User: A tyrosine sits on a strand of the target site, beside a helix and among many charged residues. The target is small ribosomal subunit protein uS8. How does this 77-residue minibinder meet it?

Target: MTDPLADLLIRIKNAQSSKHKTTLVPYSRLKESLVKILITNNYLTDYQVEGNQAAEKNLNLTLKYVRKQPAVAQIKRISKPGVRHYVNQFNIKKLTIGRGLVIISTSQGMMTAKEARKQRLGGEIICKIN

Starting binder: SGRAAELTRLMIAHLRERVAESPISERLRRRTARSIGLAEAVLREPPSAARDRLLKVRMDEFHRINDAIDEEEDAAQ

Here is the predicted structure of the unmutated complex.
């Protein structure tokens, strides 16, 4: 596995398509960072860390539905293995306009495009979630 | 645990910023301010399972407030 964020996003989308209340994802700090962003931006409701060692740890995510529809309606992968997309601090504002959530990987960690703009950071465009 | 409190603090910061940036009704502004105040009162309590349950109730309301802000922004478009 070389793309743990894609794994996380795929597991969320699949679980929502099956209308599950929760889903388990293997733990990593990078995944936990994205999960916190998704919760604060109203795409998930809660999470718990289960297990006591990294190899056995899971993120137990509580999925969100709005009017019986998944809160995560669409996921667009922007950067993929072999095809990376970047944005500098001067062009990032266009990613902060409109609905949805754009995730950027920056030198200071993973964050939303809005937060990266406030910190005057550019980075790799990971995905857009609606 | 500490995760519930951390998530609540992150959501409070998010909602404060969102209310400042969004052209929402005064009623929703007051609802948001009241909900933030209630959550901050819970955060002042010592960590416990009971506090975590109260924080979860507060987070459920924050999600509803986020939905209401989305609806008002959509209506203004």

Model: Every structure and binding outcome here is computed, and none is measured. On binder helix 1, Arg3 and Leu7 lie against that tyrosine, Tyr47, while Glu17 and Glu21 pair with target Lys118. Binder helix 3 runs past target Asn42, Thr45 and Lys64.

User: What does His63Tyr do in the binder?

Model: It is predicted to weaken binding. On helix 3, His63 rests against target Ile39 and Thr45 and hydrogen-bonds to Asn42 and the Thr45 backbone. Tyrosine instead bonds to the Ile39 backbone and contacts Thr40 and Asn42. The binder shifts, perhaps to fit the larger ring, and its Glu6 loses a salt bridge to target Lys36.

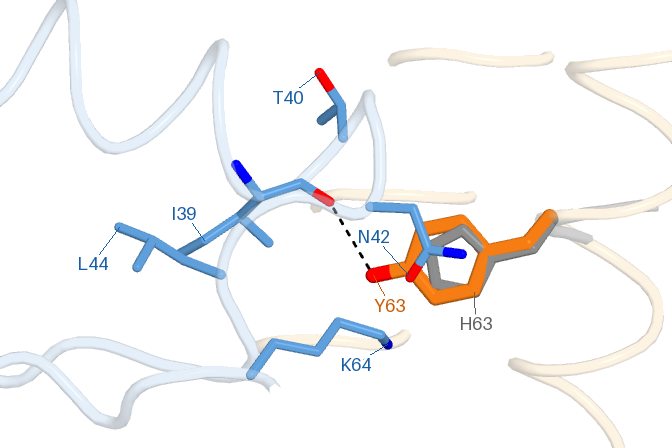
His63Tyr, with the old binder overlaid on the new pose, shows the old side chain in gray, the new in orange, and target Ile39, Thr40 and Asn42 in blue. Dashes in these pictures mark polar contacts in a single prediction; only those that persist from model to model count as bonds in the text.

User: And Glu6Ile, on helix 1?

Model: Predicted affinity falls. Isoleucine cannot form the salt bridge with target Lys36, and no reliable bound arrangement emerges.

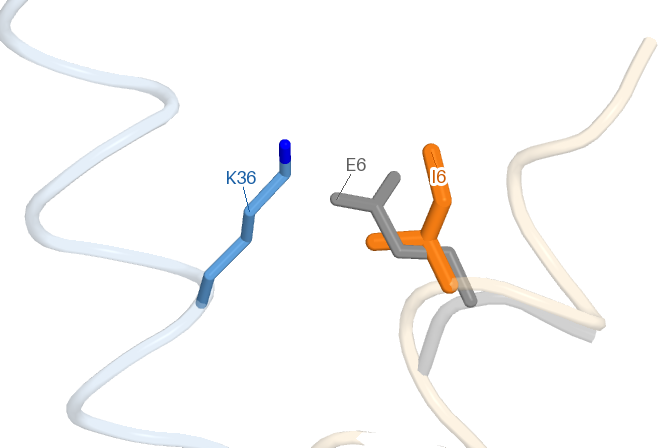
Glu6Ile is shown beside target Lys36.

User: What about Asp67Leu, on helix 3?

Model: The substitution is predicted to be tolerated, but is not kept. A hydrogen bond to target Asn42 and a salt bridge to Lys64 disappear. New hydrogen bonds from binder His63 and Asn66 may compensate.

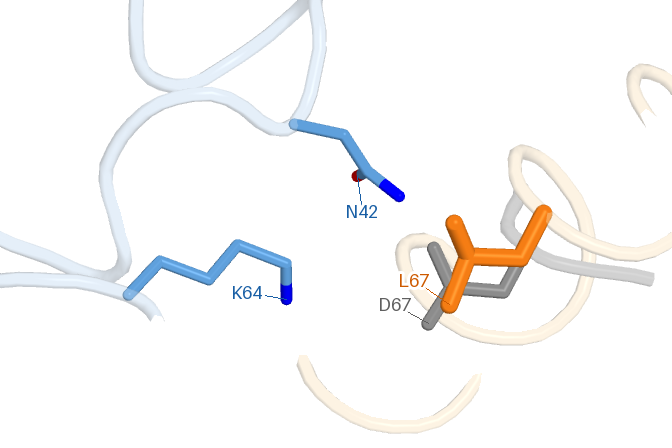
Asp67Leu appears with target Asn42 and Lys64.

User: How does neighboring Asn66Arg fare?

Model: It is predicted to be very damaging. Asparagine sits against target Asn42, where a long, charged side chain may fit poorly, though this design cannot be placed with confidence.

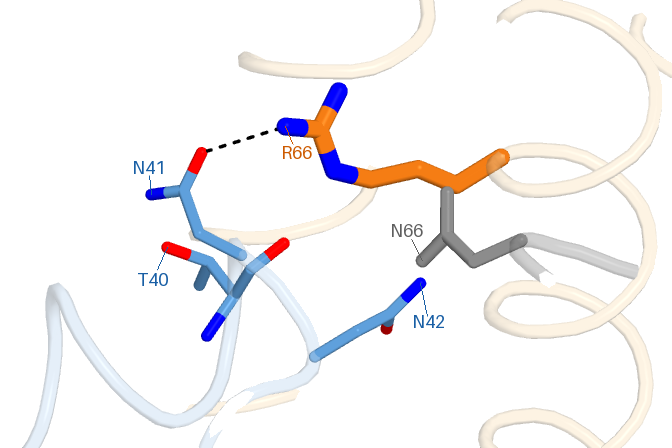
Asn66Arg is drawn with target Thr40, Asn41 and Asn42.

User: What happens with Leu7Trp?

Model: The modelled interaction gets much weaker. Leucine nestles against target Ile39 and Tyr47. Tryptophan's contacts are uncertain, but it is probably too bulky for that space.

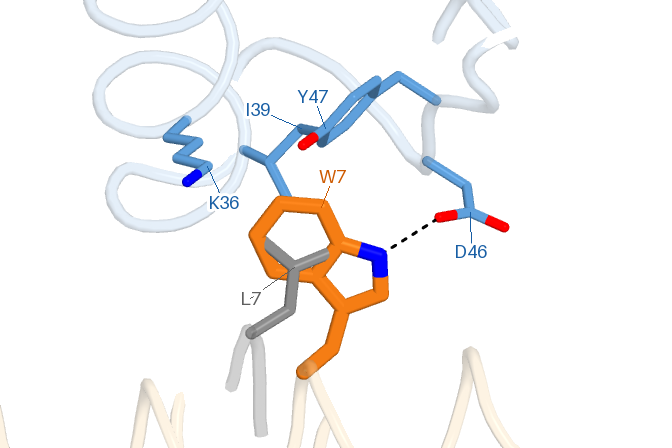
Leu7Trp is shown among target Lys36, Ile39, Asp46 and Tyr47.

User: And Glu6Tyr?

Model: Predicted affinity falls sharply, with no dependable pose. An aromatic ring apparently cannot replace the negative charge facing target Lys36.

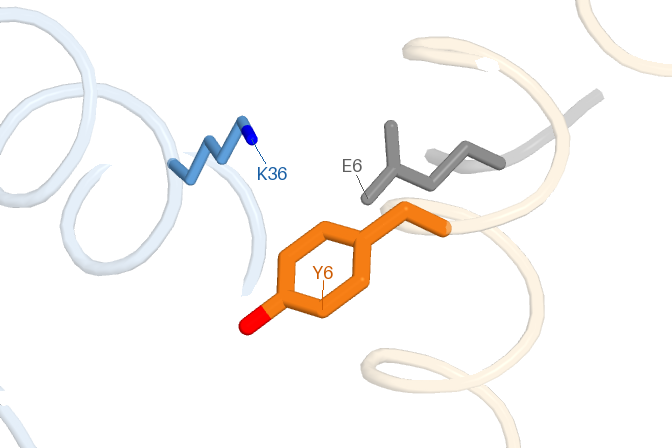
Glu6Tyr appears beside target Lys36.

User: What does Lys56His do on helix 3?

Model: It is predicted to weaken binding greatly. Lysine only grazes target Asp46 and the new design has no clear placement, so the contacts do not explain this.

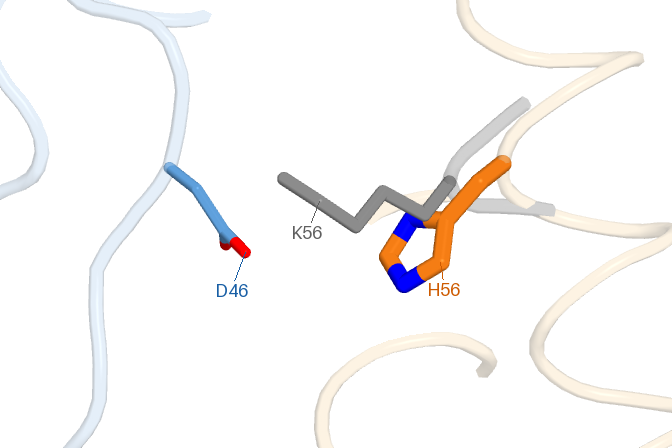
Lys56His is drawn with target Asp46.

User: Suppose Met11His and His63Tyr come together?

Model: The pair is predicted to be very damaging. It alters both helix 1's contact with target Thr40 and the His63 hydrogen-bonding site. No trustworthy pose results, and the effect of Met11His alone is unknown.

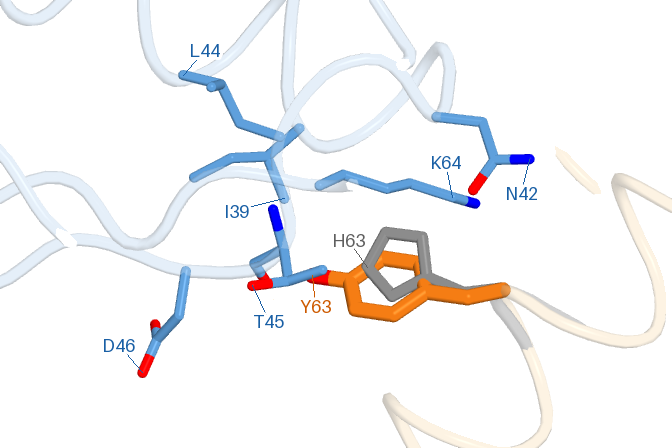
His63Tyr is overlaid on the earlier pose, near target Ile39, Asn42 and Thr45.

User: How about Glu6Leu?

Model: The modelled interaction gets weaker, and the binder's position is uncertain. Like isoleucine and tyrosine, leucine is uncharged, which suggests that pairing with target Lys36 matters.

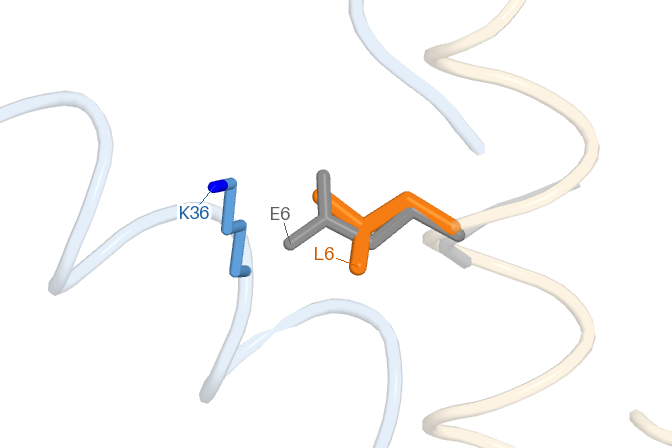
Glu6Leu is shown with target Lys36.

User: And Glu6Ile with His63Tyr?

Model: Predicted affinity falls steeply, further than with either alone, and no convincing complex forms. Disturbing the links to target Lys36 and Thr45 together probably loosens both binder helices.

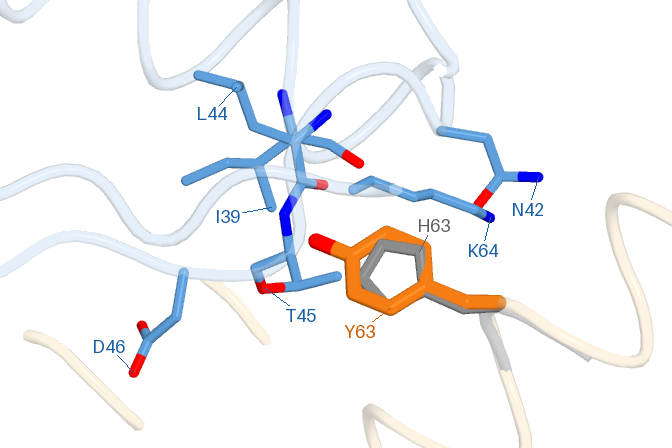
His63Tyr from this design is laid onto the earlier pose, beside target Ile39, Asn42 and Thr45.

User: What comes of Asn66Met?

Model: It is predicted to strengthen binding, and this becomes the working design. Methionine lies against target Asn42, as asparagine does. Its flexible, neutral chain may cover that surface better without bringing arginine's charge.

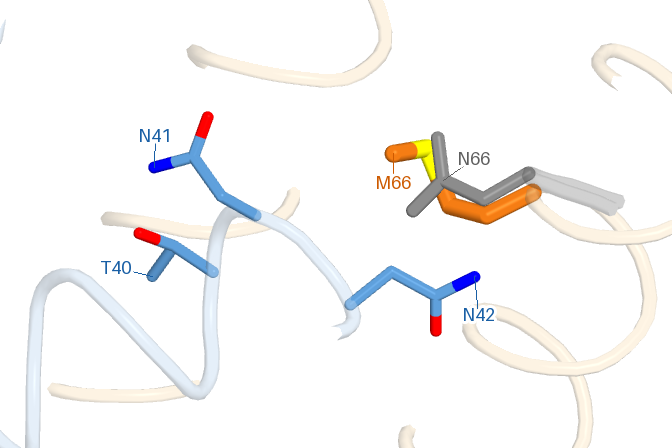
Asn66Met appears with target Thr40, Asn41 and Asn42.

User: What if Asp67Gly and Asp74Pro are added?

Model: Together they are predicted to weaken binding. Glycine gives up the bonds to target Asn42 and Lys64, while position 74 has no consistent contact in either design. Since leucine is tolerated at 67, the cause may be the tendency of glycine and proline to destabilize helices.

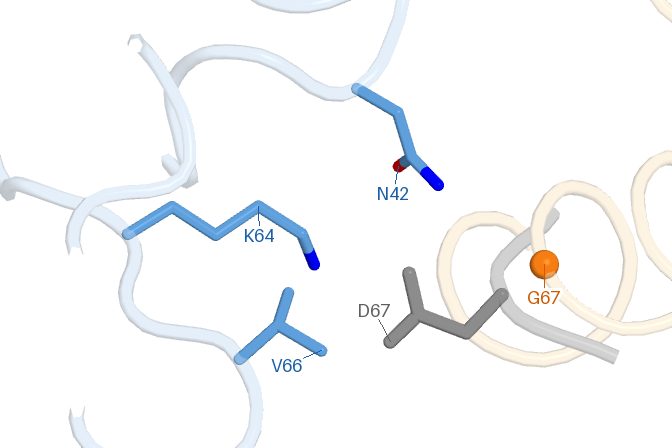
Asp67Gly is drawn with target Asn42, Lys64 and Val66.

User: And Leu10His, on helix 1?

Model: The modelled interaction gets far weaker, leaving no reliable pose. Leucine only brushes target Thr40, so its contacts do little to explain the loss.

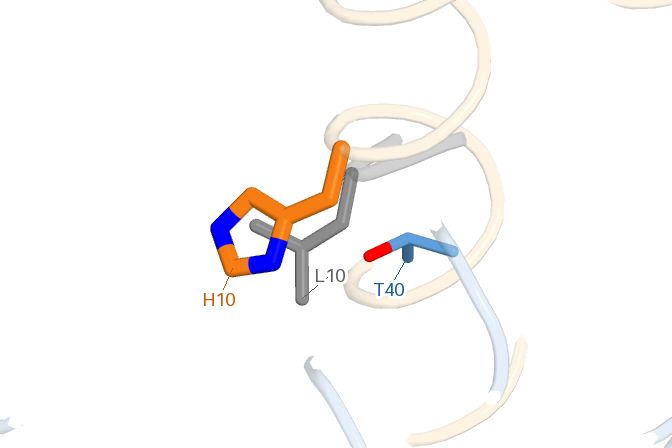
Leu10His is shown beside target Thr40.

User: What about Arg3Ile with Asp60Leu?

Model: Predicted affinity rises, and both join Met66 in the working design. Isoleucine keeps arginine's contacts with target Tyr47 and Val49 and may suit those hydrophobic neighbors better. Position 60, on helix 3, has no persistent contact before or after. Neither substitution can be credited alone.

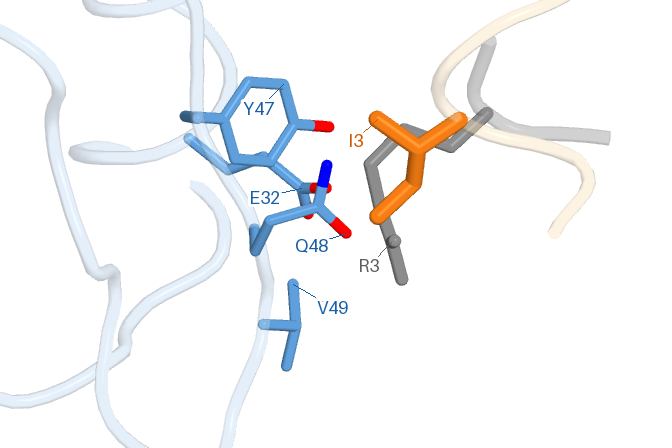
Arg3Ile appears with target Glu32, Tyr47, Gln48 and Val49.

User: How does Met59Arg fare on helix 3?

Model: It is predicted to strengthen binding greatly, and is carried forward. Methionine scarcely reaches target Ile39, whereas arginine forms a salt bridge with target Asp46, the likely source of the gain. Binder His14 also moves its hydrogen bond from the target's Thr40 backbone to Asn41.

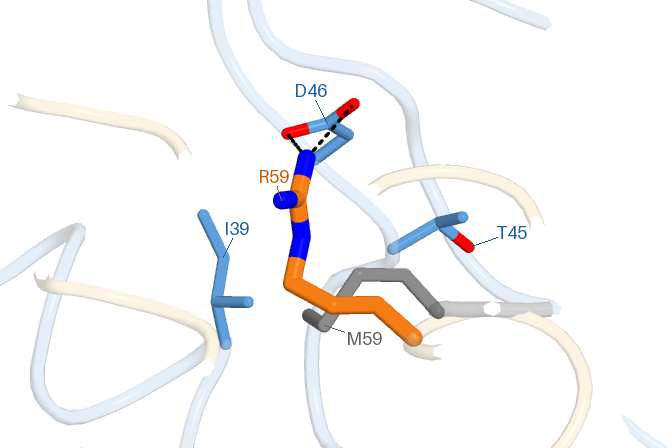
Met59Arg is drawn with target Ile39, Thr45 and Asp46.

User: And Leu7Val with Arg59Gln?

Model: Predicted affinity falls a long way. Leucine contacts target Lys36, Ile39 and Tyr47, but the shorter valine only skims the first two. Neutral glutamine loses the salt bridge to target Asp46, although binder Lys56 takes it up. Either substitution could be responsible, or both.

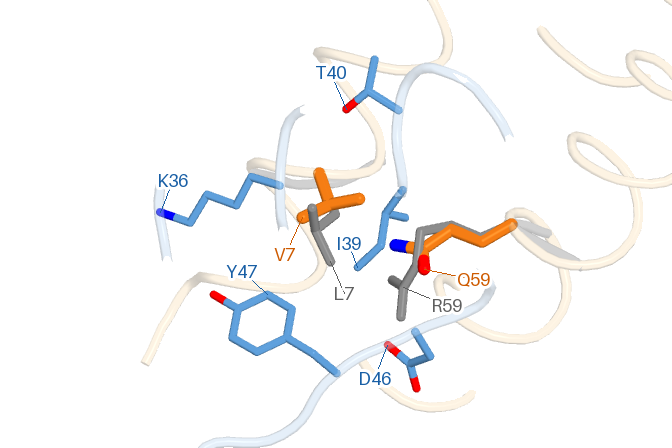
Leu7Val and Arg59Gln are shown with target Lys36, Ile39, Asp46 and Tyr47.

User: What do Arg59Leu and Glu71Lys do?

Model: They are predicted to be very damaging. These helix 3 positions lose their salt bridges to target Asp46 and Arg67, respectively, and binder Asp74 loses its bridge to target Arg99. Binder Lys56 again pairs with Asp46, apparently without making up the difference.

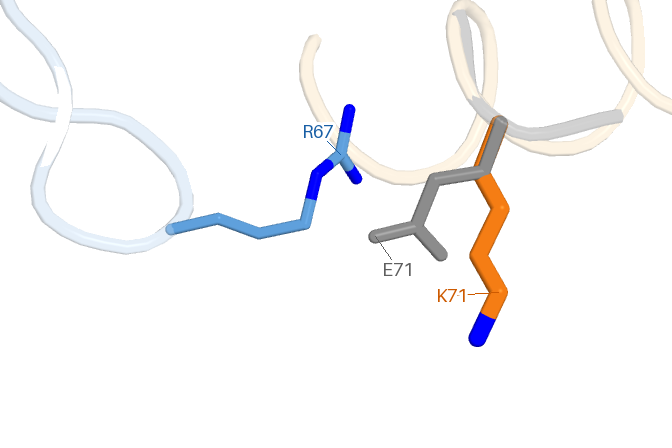
Glu71Lys appears beside target Arg67.

User: And Glu71Asp?

Model: Predicted affinity is about unchanged, and the working design keeps Glu71. The shorter acid still pairs with target Arg67, which may be why it is tolerated, although helix 1 loses some contact with target Thr40 and Asn41.

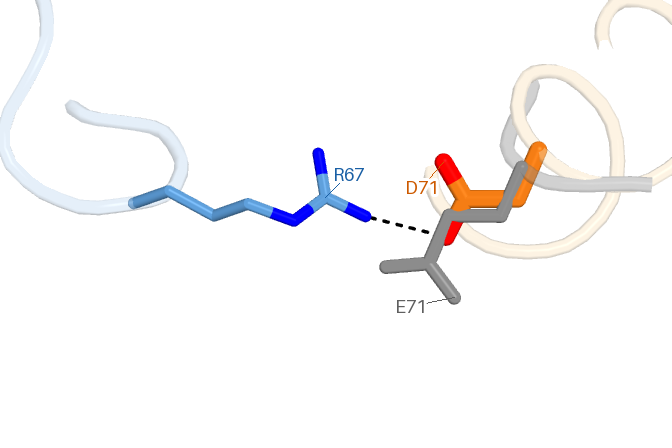
Glu71Asp is drawn beside target Arg67.

User: Which design comes out best overall?

Model: The one carrying Arg3Ile, Met59Arg, Asp60Leu and Asn66Met. It is predicted to bind far more strongly than the starting binder, and its interface is modelled with confidence.

Final binder: SGIAAELTRLMIAHLRERVAESPISERLRRRTARSIGLAEAVLREPPSAARDRLLKVRRLEFHRIMDAIDEEEDAAQ

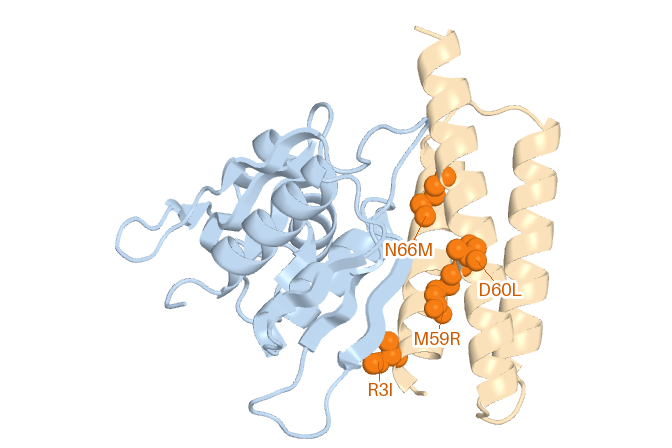
The whole final complex shows the target in pale blue, the binder in pale orange, and side chains that differ from the start as orange spheres.

User: So what does this target want from a binder?

Model: The predictions favor snug hydrophobic packing flanked by complementary charges. On binder helix 1, that means an acid at position 6 for target Lys36 and a leucine-sized residue at 7 against target Ile39 and Tyr47. Leu10 and Met11 cover target Thr40, and Ile3 lies on Tyr47, though its benefit is seen only together with Leu60.

On helix 3, they favor arginine at 59 for target Asp46, histidine at 63 for hydrogen bonds to target Asn42 and Thr45, and methionine at 66 against Asn42. Either acid serves at 71, opposite target Arg67, while binder Asp67 can give way to leucine.

They disfavor hydrophobic replacements at binder position 6, larger rings at 7 or 63, arginine at 66, histidine at 10 or 56, and glycine at 67 combined with proline at 74. Both designs that give up Arg59 have much lower predicted affinity, so a positive charge there, facing target Asp46, appears worth keeping.